# Redesigning a nanobody against a HEAT repeat protein

The target was a HEAT repeat protein from the PVC group.

Target sequence: MSQSHRKYEEIGEWSHEVVERALRDDDTEVLLRAVIGVSMHHDDWRYAQGLCVRLSTHHHFNVRGNAVLGFGHIARVHQQLDRATVQPIIEAALRDTNDYIRGHGHDAADDTAHFLGWSYDEKPVA

Starting nanobody, numbered sequentially along its chain: DVQLVESGGGLVQPGGSLRLSCAASESIFRRSDMAWYRQGPGEQRELVAVILLGGITAYADSVKGRFTISRDNAKNMVYLLMSNLRPEDTAVYYCNRFTRLPWGQGTQVTVSS

Computed backbone of the complex, before any changes:
């Protein structure tokens, strides 16, 4: 029997209504789980990209990091992103001195290079 | 390079328990969110549990309350404690980051009534 009403336990499916409420309330735990689930599983890549863009500047480092990595998930699943919007965000993450953010940036850059053919000219500051 | 080695699988009766282990390199482990996935015969690989660098966890609904993911950053280990196992938990279990990186061989868990 499914326990689908426990949203933070469900990795795969997220309604737009729940996500939008979490954004309005800045519900960090819901947003963290939503950005992971939406970027990995949502059918509409534009919606998924929009969420990752909005959360890429979030105050919580786990949310920001998983928003950046979410671009890699979208690239893998959909093979589609708006490069002009997304690549600068990944490049900023590659320059971040925080190891967590830079690591997520590296993974997103690797995925977008592999699945979308994007190129990244310089490595982040070591 | 990331090297991930899963272990701890086996044959167990319904209701039983197993603890899976995943060893990873220190440099990758320290910066990464880690996850367990599983793949049953003829099925797609599914995310089972995730543990973020900060310790926050999330679970697939099908395993919540029965499985516990944990990490030991000093040993570069991720664990999956599986309790109250059911036949539908039968799968090869994989540890990985949230990336396209190569998968390990996994560890087989078989729950047989």
């Amino acid at each position: 029997m499914s326990q689908s009403h426990r949203k933070y336990e469900e990795i795969g499916e997220w309604s737009h209504e729940v996500v939008e409420r979490a954004l309005r309330d800045d519900d960090t735990e819901v947003l963290l789980r939503a950005v992971i689930g939406v970027s990995m599983h949502h059918d509409d890549w534009r919606y998924a990209q929009g969420l990752c863009v909005r959360l890429s500047t979030h105050h919580h480092f786990n949310v920001r990091g998983n928003a950046v990595l979410g671009f890699g998930h979208i690239a893998r699943v959909h093979q589609q992103l708006d490069r002009a919007t997304v690549q600068p965000i990944i490049e900023a993450a590659l320059r971040d001195t925080n190891d967590y953010i830079r690591g997520h940036g590296h993974d997103a850059a690797d995925d977008t290079a592999h699945f979308l053919g994007w190129s990244y000219d310089e490595k982040p500051v070591a | 390079d990331v090297q991930l080695v899963e272990s701890g699988g086996g044959l167990v009766q319904p209701g039983g328990s197993l603890r899976l282990s995943c060893a990873a390199s220190e440099s990758i482990f320290r910066r990464s969110d880690m996850a367990w996935y599983r793949q049953g015969p003829g099925e797609q690989r599914e995310l089972v549990a995730v543990i973020l660098l900060g310790g926050i966890t999330a679970y697939a609904d099908s395993v919540k309350g029965r499985f516990t993911i944990s990490r030991d950053n000093a040993k570069n280990m991720v664990y999956l404690l599986m309790s109250n196992l059911r036949p539908e938990d039968t799968a090869v279990y994989y540890c990985n980051r949230f990336t396209r990186l190569p998968w390990g061989q996994g560890t087989q868990v078989t729950v047989s009534s």

All structures and binding outcomes here were computer predictions, and none was measured in the laboratory.

## Trial 1

The first replacement was I56M, in the nanobody's CDR2, where isoleucine rested against the target's L32. Predicted affinity increased, and this variant became the template, the best design so far and the base for further replacements.

Methionine reached the target's R33 as well as L32. Elsewhere, the nanobody's Y59 gained a backbone hydrogen bond to the target's E9, while its D61 came near the like-charged E10 of the target. The flexible side chain may have let CDR2 settle more favorably.

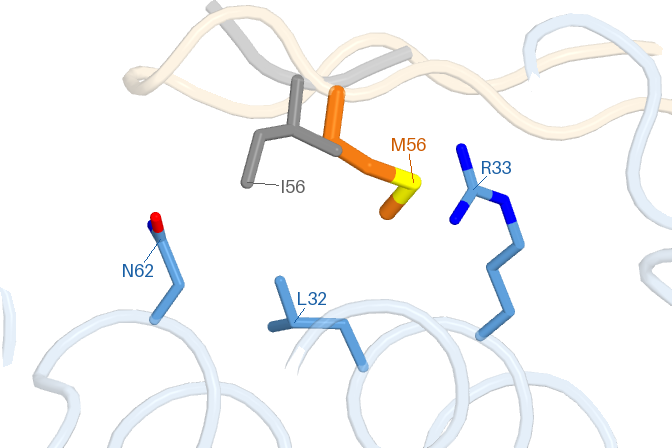
I56M beside the target's L32, R33 and N62, with the old side chain gray, the new one orange and target residues blue. In every panel, a dashed line is a polar contact in that particular model; the text goes by what most predictions agree on, which may be fewer bonds.

## Trial 2

D33F changed a CDR1 aspartate that hydrogen-bonded to the target's N66, Y100 and H104 and also lay against Y100. The replacement was predicted to be highly deleterious.

No reliable binding arrangement emerged. Phenylalanine cannot accept these hydrogen bonds, and its ring probably crowded a polar site.

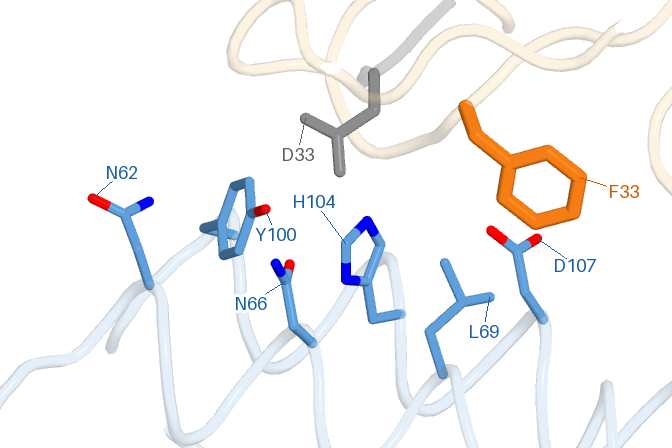
D33F among the target's N66, Y100 and H104.

## Trial 3

This trial combined D33N with Y59F. The nanobody's D33 anchored the polar network just described, while Y59, in CDR2, touched the target's Y8 and made backbone hydrogen bonds with E9 and I11. Predicted affinity decreased sharply.

The complex could not be modelled with confidence. Asparagine keeps aspartate's shape but loses its charge and turns an acceptor into a donor, which may have upset the network. The paired replacements left the blame uncertain.

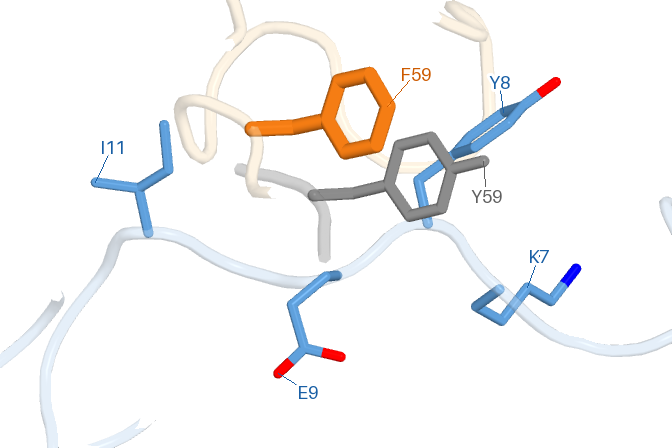
Y59F near the target's Y8, E9 and I11.

## Trial 4

L53M and R100N were made together. L53, in CDR2, leaned on the target's Y100. R100, in CDR3, formed a salt bridge with the target's D110 and lay against H114 and F115. The pair was predicted to be very harmful.

The nanobody's placement became uncertain. Asparagine lacks arginine's charge and reach, a plausible cause, although methionine could also have contributed.

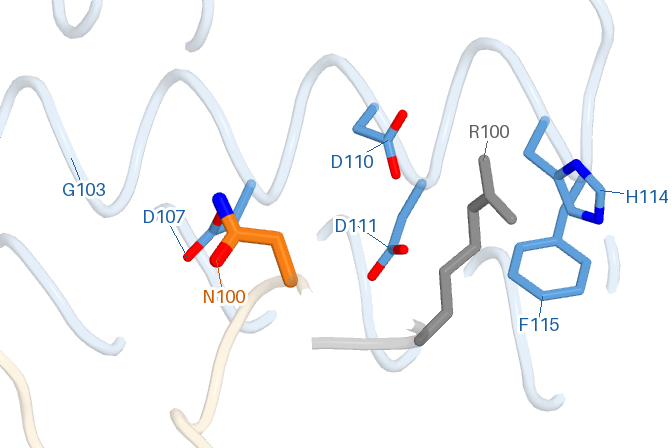
R100N laid onto the template's pose, near the target's D110, H114 and F115.

## Trial 5

L53F put an aromatic ring in place of the leucine touching the target's Y100. Predicted affinity decreased.

Phenylalanine kept that contact and added the target's F61, but the nanobody's L52 lost touch with the target's N62. The larger ring may have displaced its neighbor, so an added contact need not be a net gain.

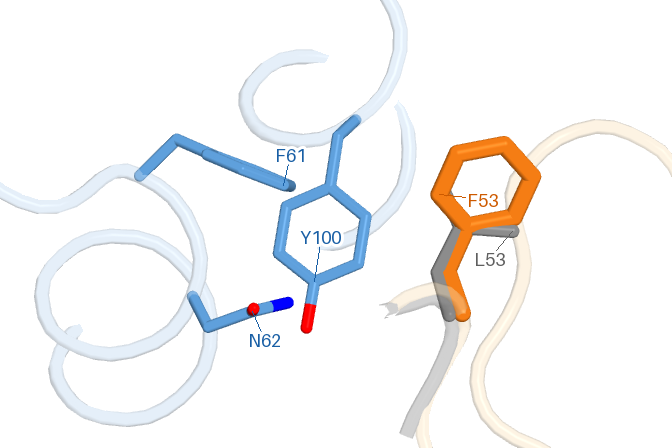
L53F beside the target's F61, N62 and Y100.

## Trial 6

R31K exchanged one positive residue for another in CDR1, where arginine lay against the target's D99 and formed a salt bridge with it. The predicted effect was strongly deleterious.

Lysine still touched D99, but without the salt bridge. The bridge from the nanobody's R100 to the target's D110 also vanished, as did the backbone bond from its Y59 to the target's E9. Arginine's broad guanidinium group may have held the whole nanobody in register.

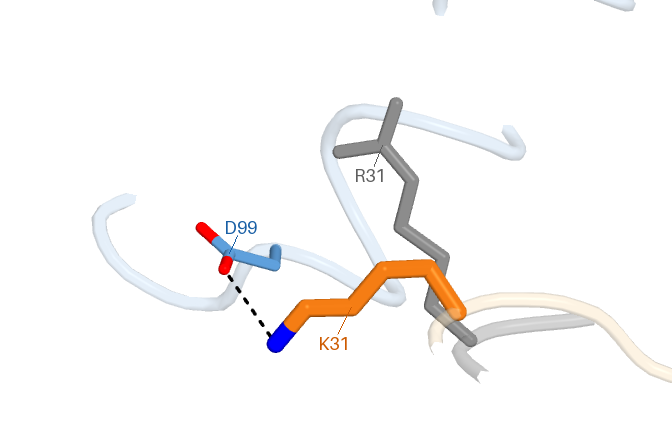
R31K next to the target's D99.

## Trial 7

Two CDR1 replacements, R30K and D33F, came next. R30 only grazed the target's D99, whereas D33 bonded to the target's N66, Y100 and H104. Predicted affinity decreased steeply.

No trustworthy complex was found. D33F alone had done the same, so the trial revealed little about R30K.

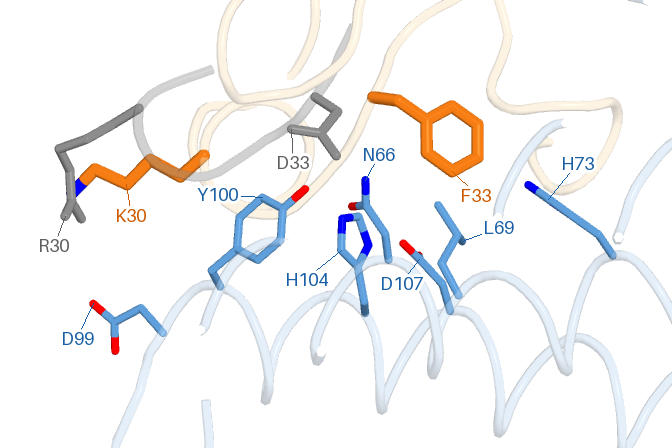
D33F and R30K with the target's N66, D99, Y100 and H104.

## Trial 8

R31M and D33T replaced the arginine paired with the target's D99 and the aspartate at the center of the polar network. Together they were predicted to be severely harmful.

The binding mode was left unresolved. Methionine cannot form a salt bridge, and threonine is uncharged and branches close to the backbone. Either loss might have been enough.

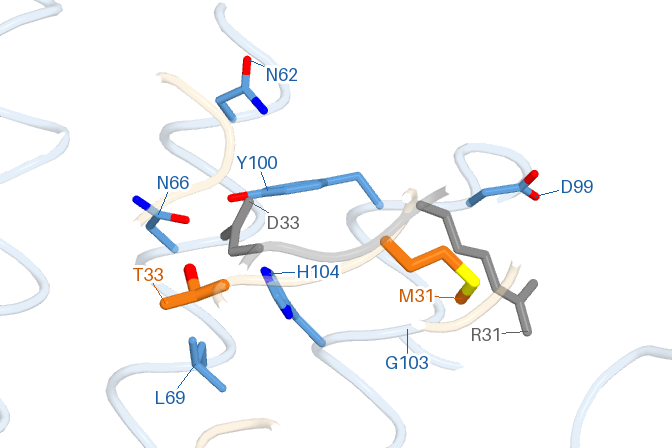
D33T and R31M near the target's N66, D99, Y100 and H104.

## Trial 9

T57G removed the side chain of a CDR2 residue that shared a backbone hydrogen bond with the target's R33. A large decrease in affinity was predicted.

The nanobody had no dependable placement. Glycine can still make backbone bonds, so the contacts alone did not explain this. Its flexibility may have loosened the strand.

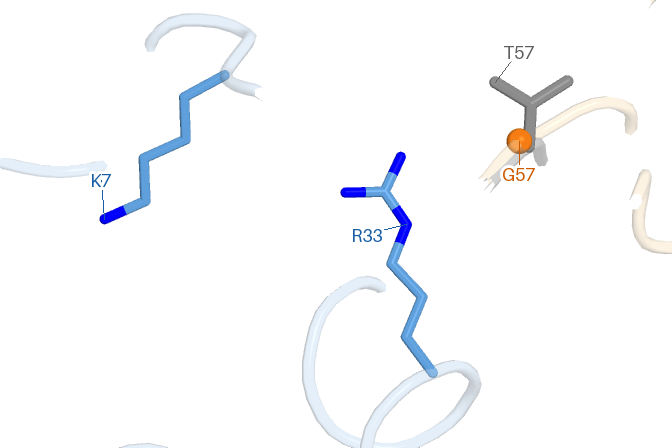
T57G near the target's K7 and R33.

## Trial 10

R100N was tried alone, replacing the arginine that met the target's D110, H114 and F115. It was predicted to be highly deleterious.

Again no convincing complex formed, so this replacement could by itself account for trial 4. The site probably needed both a positive charge for the aspartate and a long side chain for the rings.

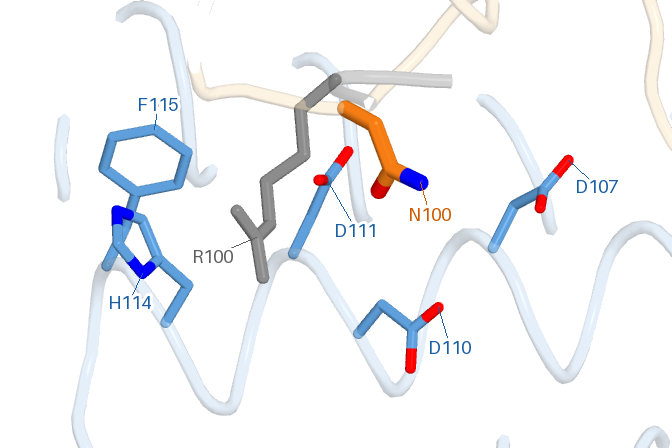
R100N facing the target's D110, H114 and F115.

## Trial 11

Y59F alone removed the hydroxyl from the tyrosine that touched the target's Y8 and bonded through the backbone to E9 and I11. Predicted affinity decreased.

The backbone bonds survived, but the contact with Y8 disappeared, suggesting that the hydroxyl helped seat the ring. The penalty was milder than in trial 3, which implicated D33N there.

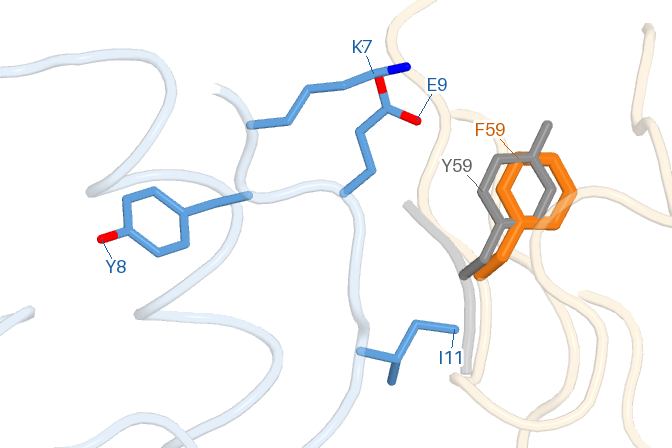
Y59F alongside the target's Y8, E9 and I11.

## Trial 12

R31G stripped away the side chain that formed the salt bridge with the target's D99. This was predicted to be very harmful.

No well-defined complex remained. Together with the lysine result, this suggested that the bridge mattered greatly, though glycine may also have loosened CDR1.

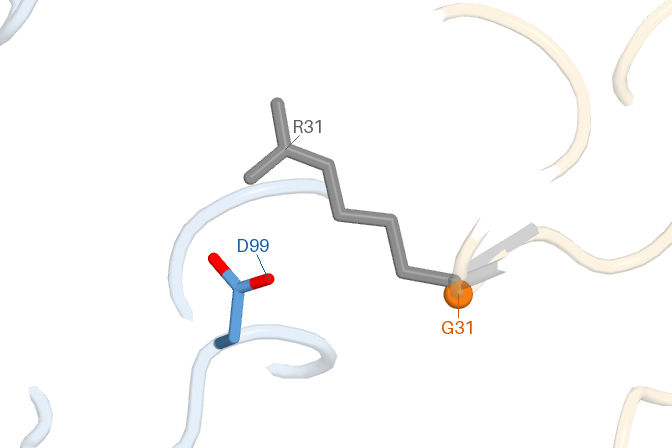
R31G laid onto the template's pose, opposite the target's D99.

## Trial 13

L52Y enlarged a CDR2 leucine that sat against the target's L32 and N62. Predicted affinity decreased greatly.

The modelled arrangement was too uncertain to reveal new contacts. Tyrosine may have pushed its polar hydroxyl into a snug site with no hydrogen-bonding partner in the right place.

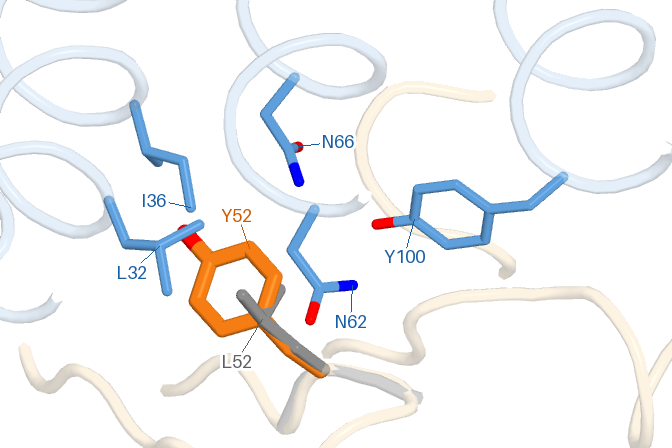
L52Y laid onto the template's pose, near the target's L32, I36 and N62.

## Trial 14

L52F replaced the same leucine, next to the target's L32 and N62. It was predicted to be beneficial, and the variant became the template.

Phenylalanine kept L32 and traded N62 for the target's I36, apparently a better hydrophobic match. Since a ring fitted here, tyrosine's hydroxyl was the likely problem in trial 13.

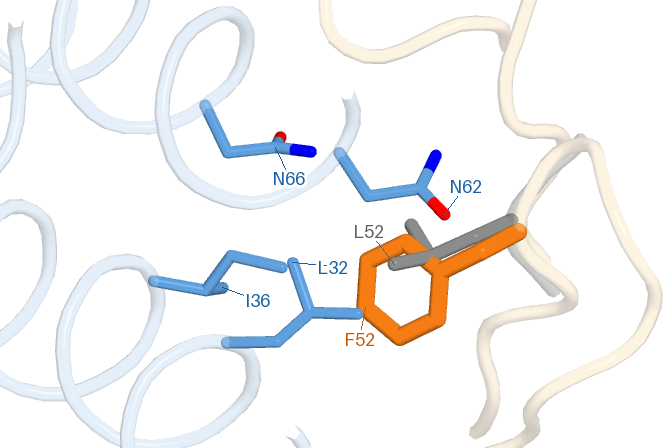
L52F with the target's L32, I36 and N62.

## Trial 15

M56V and F98L made two hydrophobic side chains smaller. In the current template, M56 touched the target's E29 and L32, while F98, in CDR3, lay against the target's I36, M40, L69 and H73. Predicted affinity increased, and both replacements entered the template.

Valine preserved methionine's contacts. Leucine only brushed its predecessor's partners and the target's N66, while the nanobody's F52 gained a contact with N66. Less bulk may have let F52 settle in, but neither replacement could be credited separately.

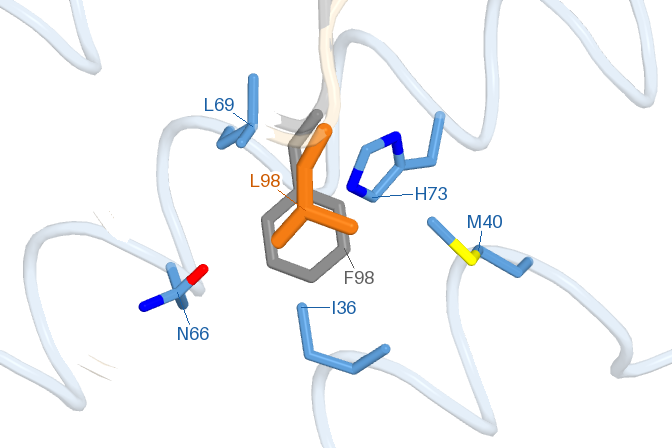
F98L near the target's I36, M40, N66, L69 and H73.

## Trial 16

D33Y was combined with R97N. The nanobody's D33 still bonded to the target's N66, Y100 and H104, and R97, in CDR3, formed a salt bridge with the target's D107. The combination was predicted to be strongly deleterious.

No credible complex resulted. Tyrosine probably disrupted the polar site as phenylalanine had, and asparagine could not supply a salt bridge, but their effects were not separated.

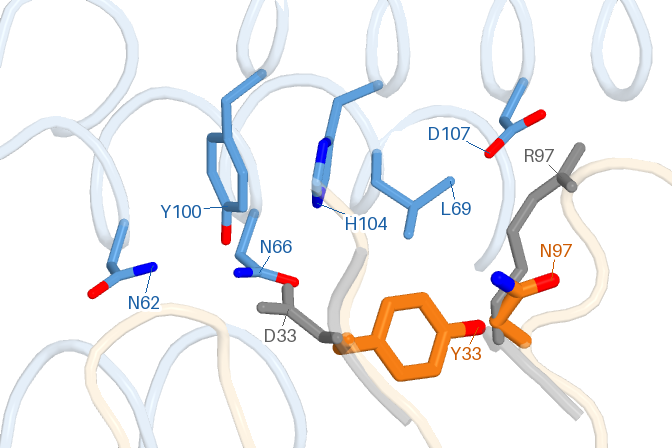
D33Y and R97N laid onto the template's pose, near the target's N66, Y100, H104 and D107.

## The best design and the target's preferences

The best design came from trial 15 and differed from the start by L52F, I56V and F98L. Its interface was modelled confidently, and its predicted affinity was far higher than the starting nanobody's.

Final sequence: DVQLVESGGGLVQPGGSLRLSCAASESIFRRSDMAWYRQGPGEQRELVAVIFLGGVTAYADSVKGRFTISRDNAKNMVYLLMSNLRPEDTAVYYCNRLTRLPWGQGTQVTVSS

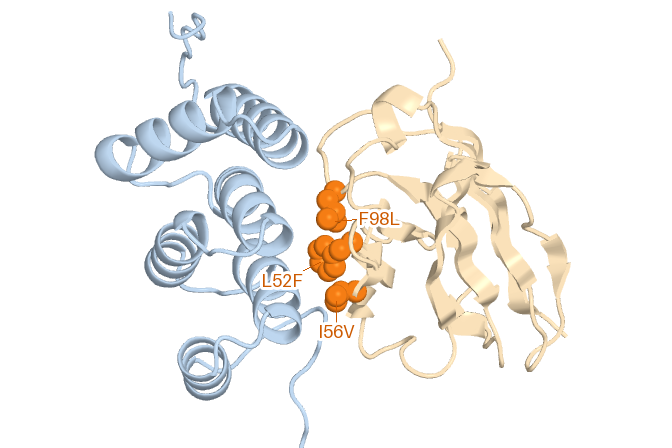
The whole final complex, with the target pale blue, the nanobody pale orange and the side chains that differ from the start as orange spheres.

The predictions favored keeping the nanobody's charged anchors: D33 for the target's N66, Y100 and H104, and arginines at 31 and 100 for the target's D99 and D110. R97, paired with the target's D107, looked worth keeping too, though it was never changed alone. In CDR2, they favored L53 against the target's Y100, T57 by its R33, and Y59 along the loop around its E10.

The gains came around the target's hydrophobic L32, I36 and M40. There the predictions favored phenylalanine at nanobody position 52, with valine at 56 and leucine at 98 as a pair. They argued against tyrosine at 52, phenylalanine at 53 or 59, glycine at 57, and removing the anchors' charges, and even lysine could not stand in for arginine at 31.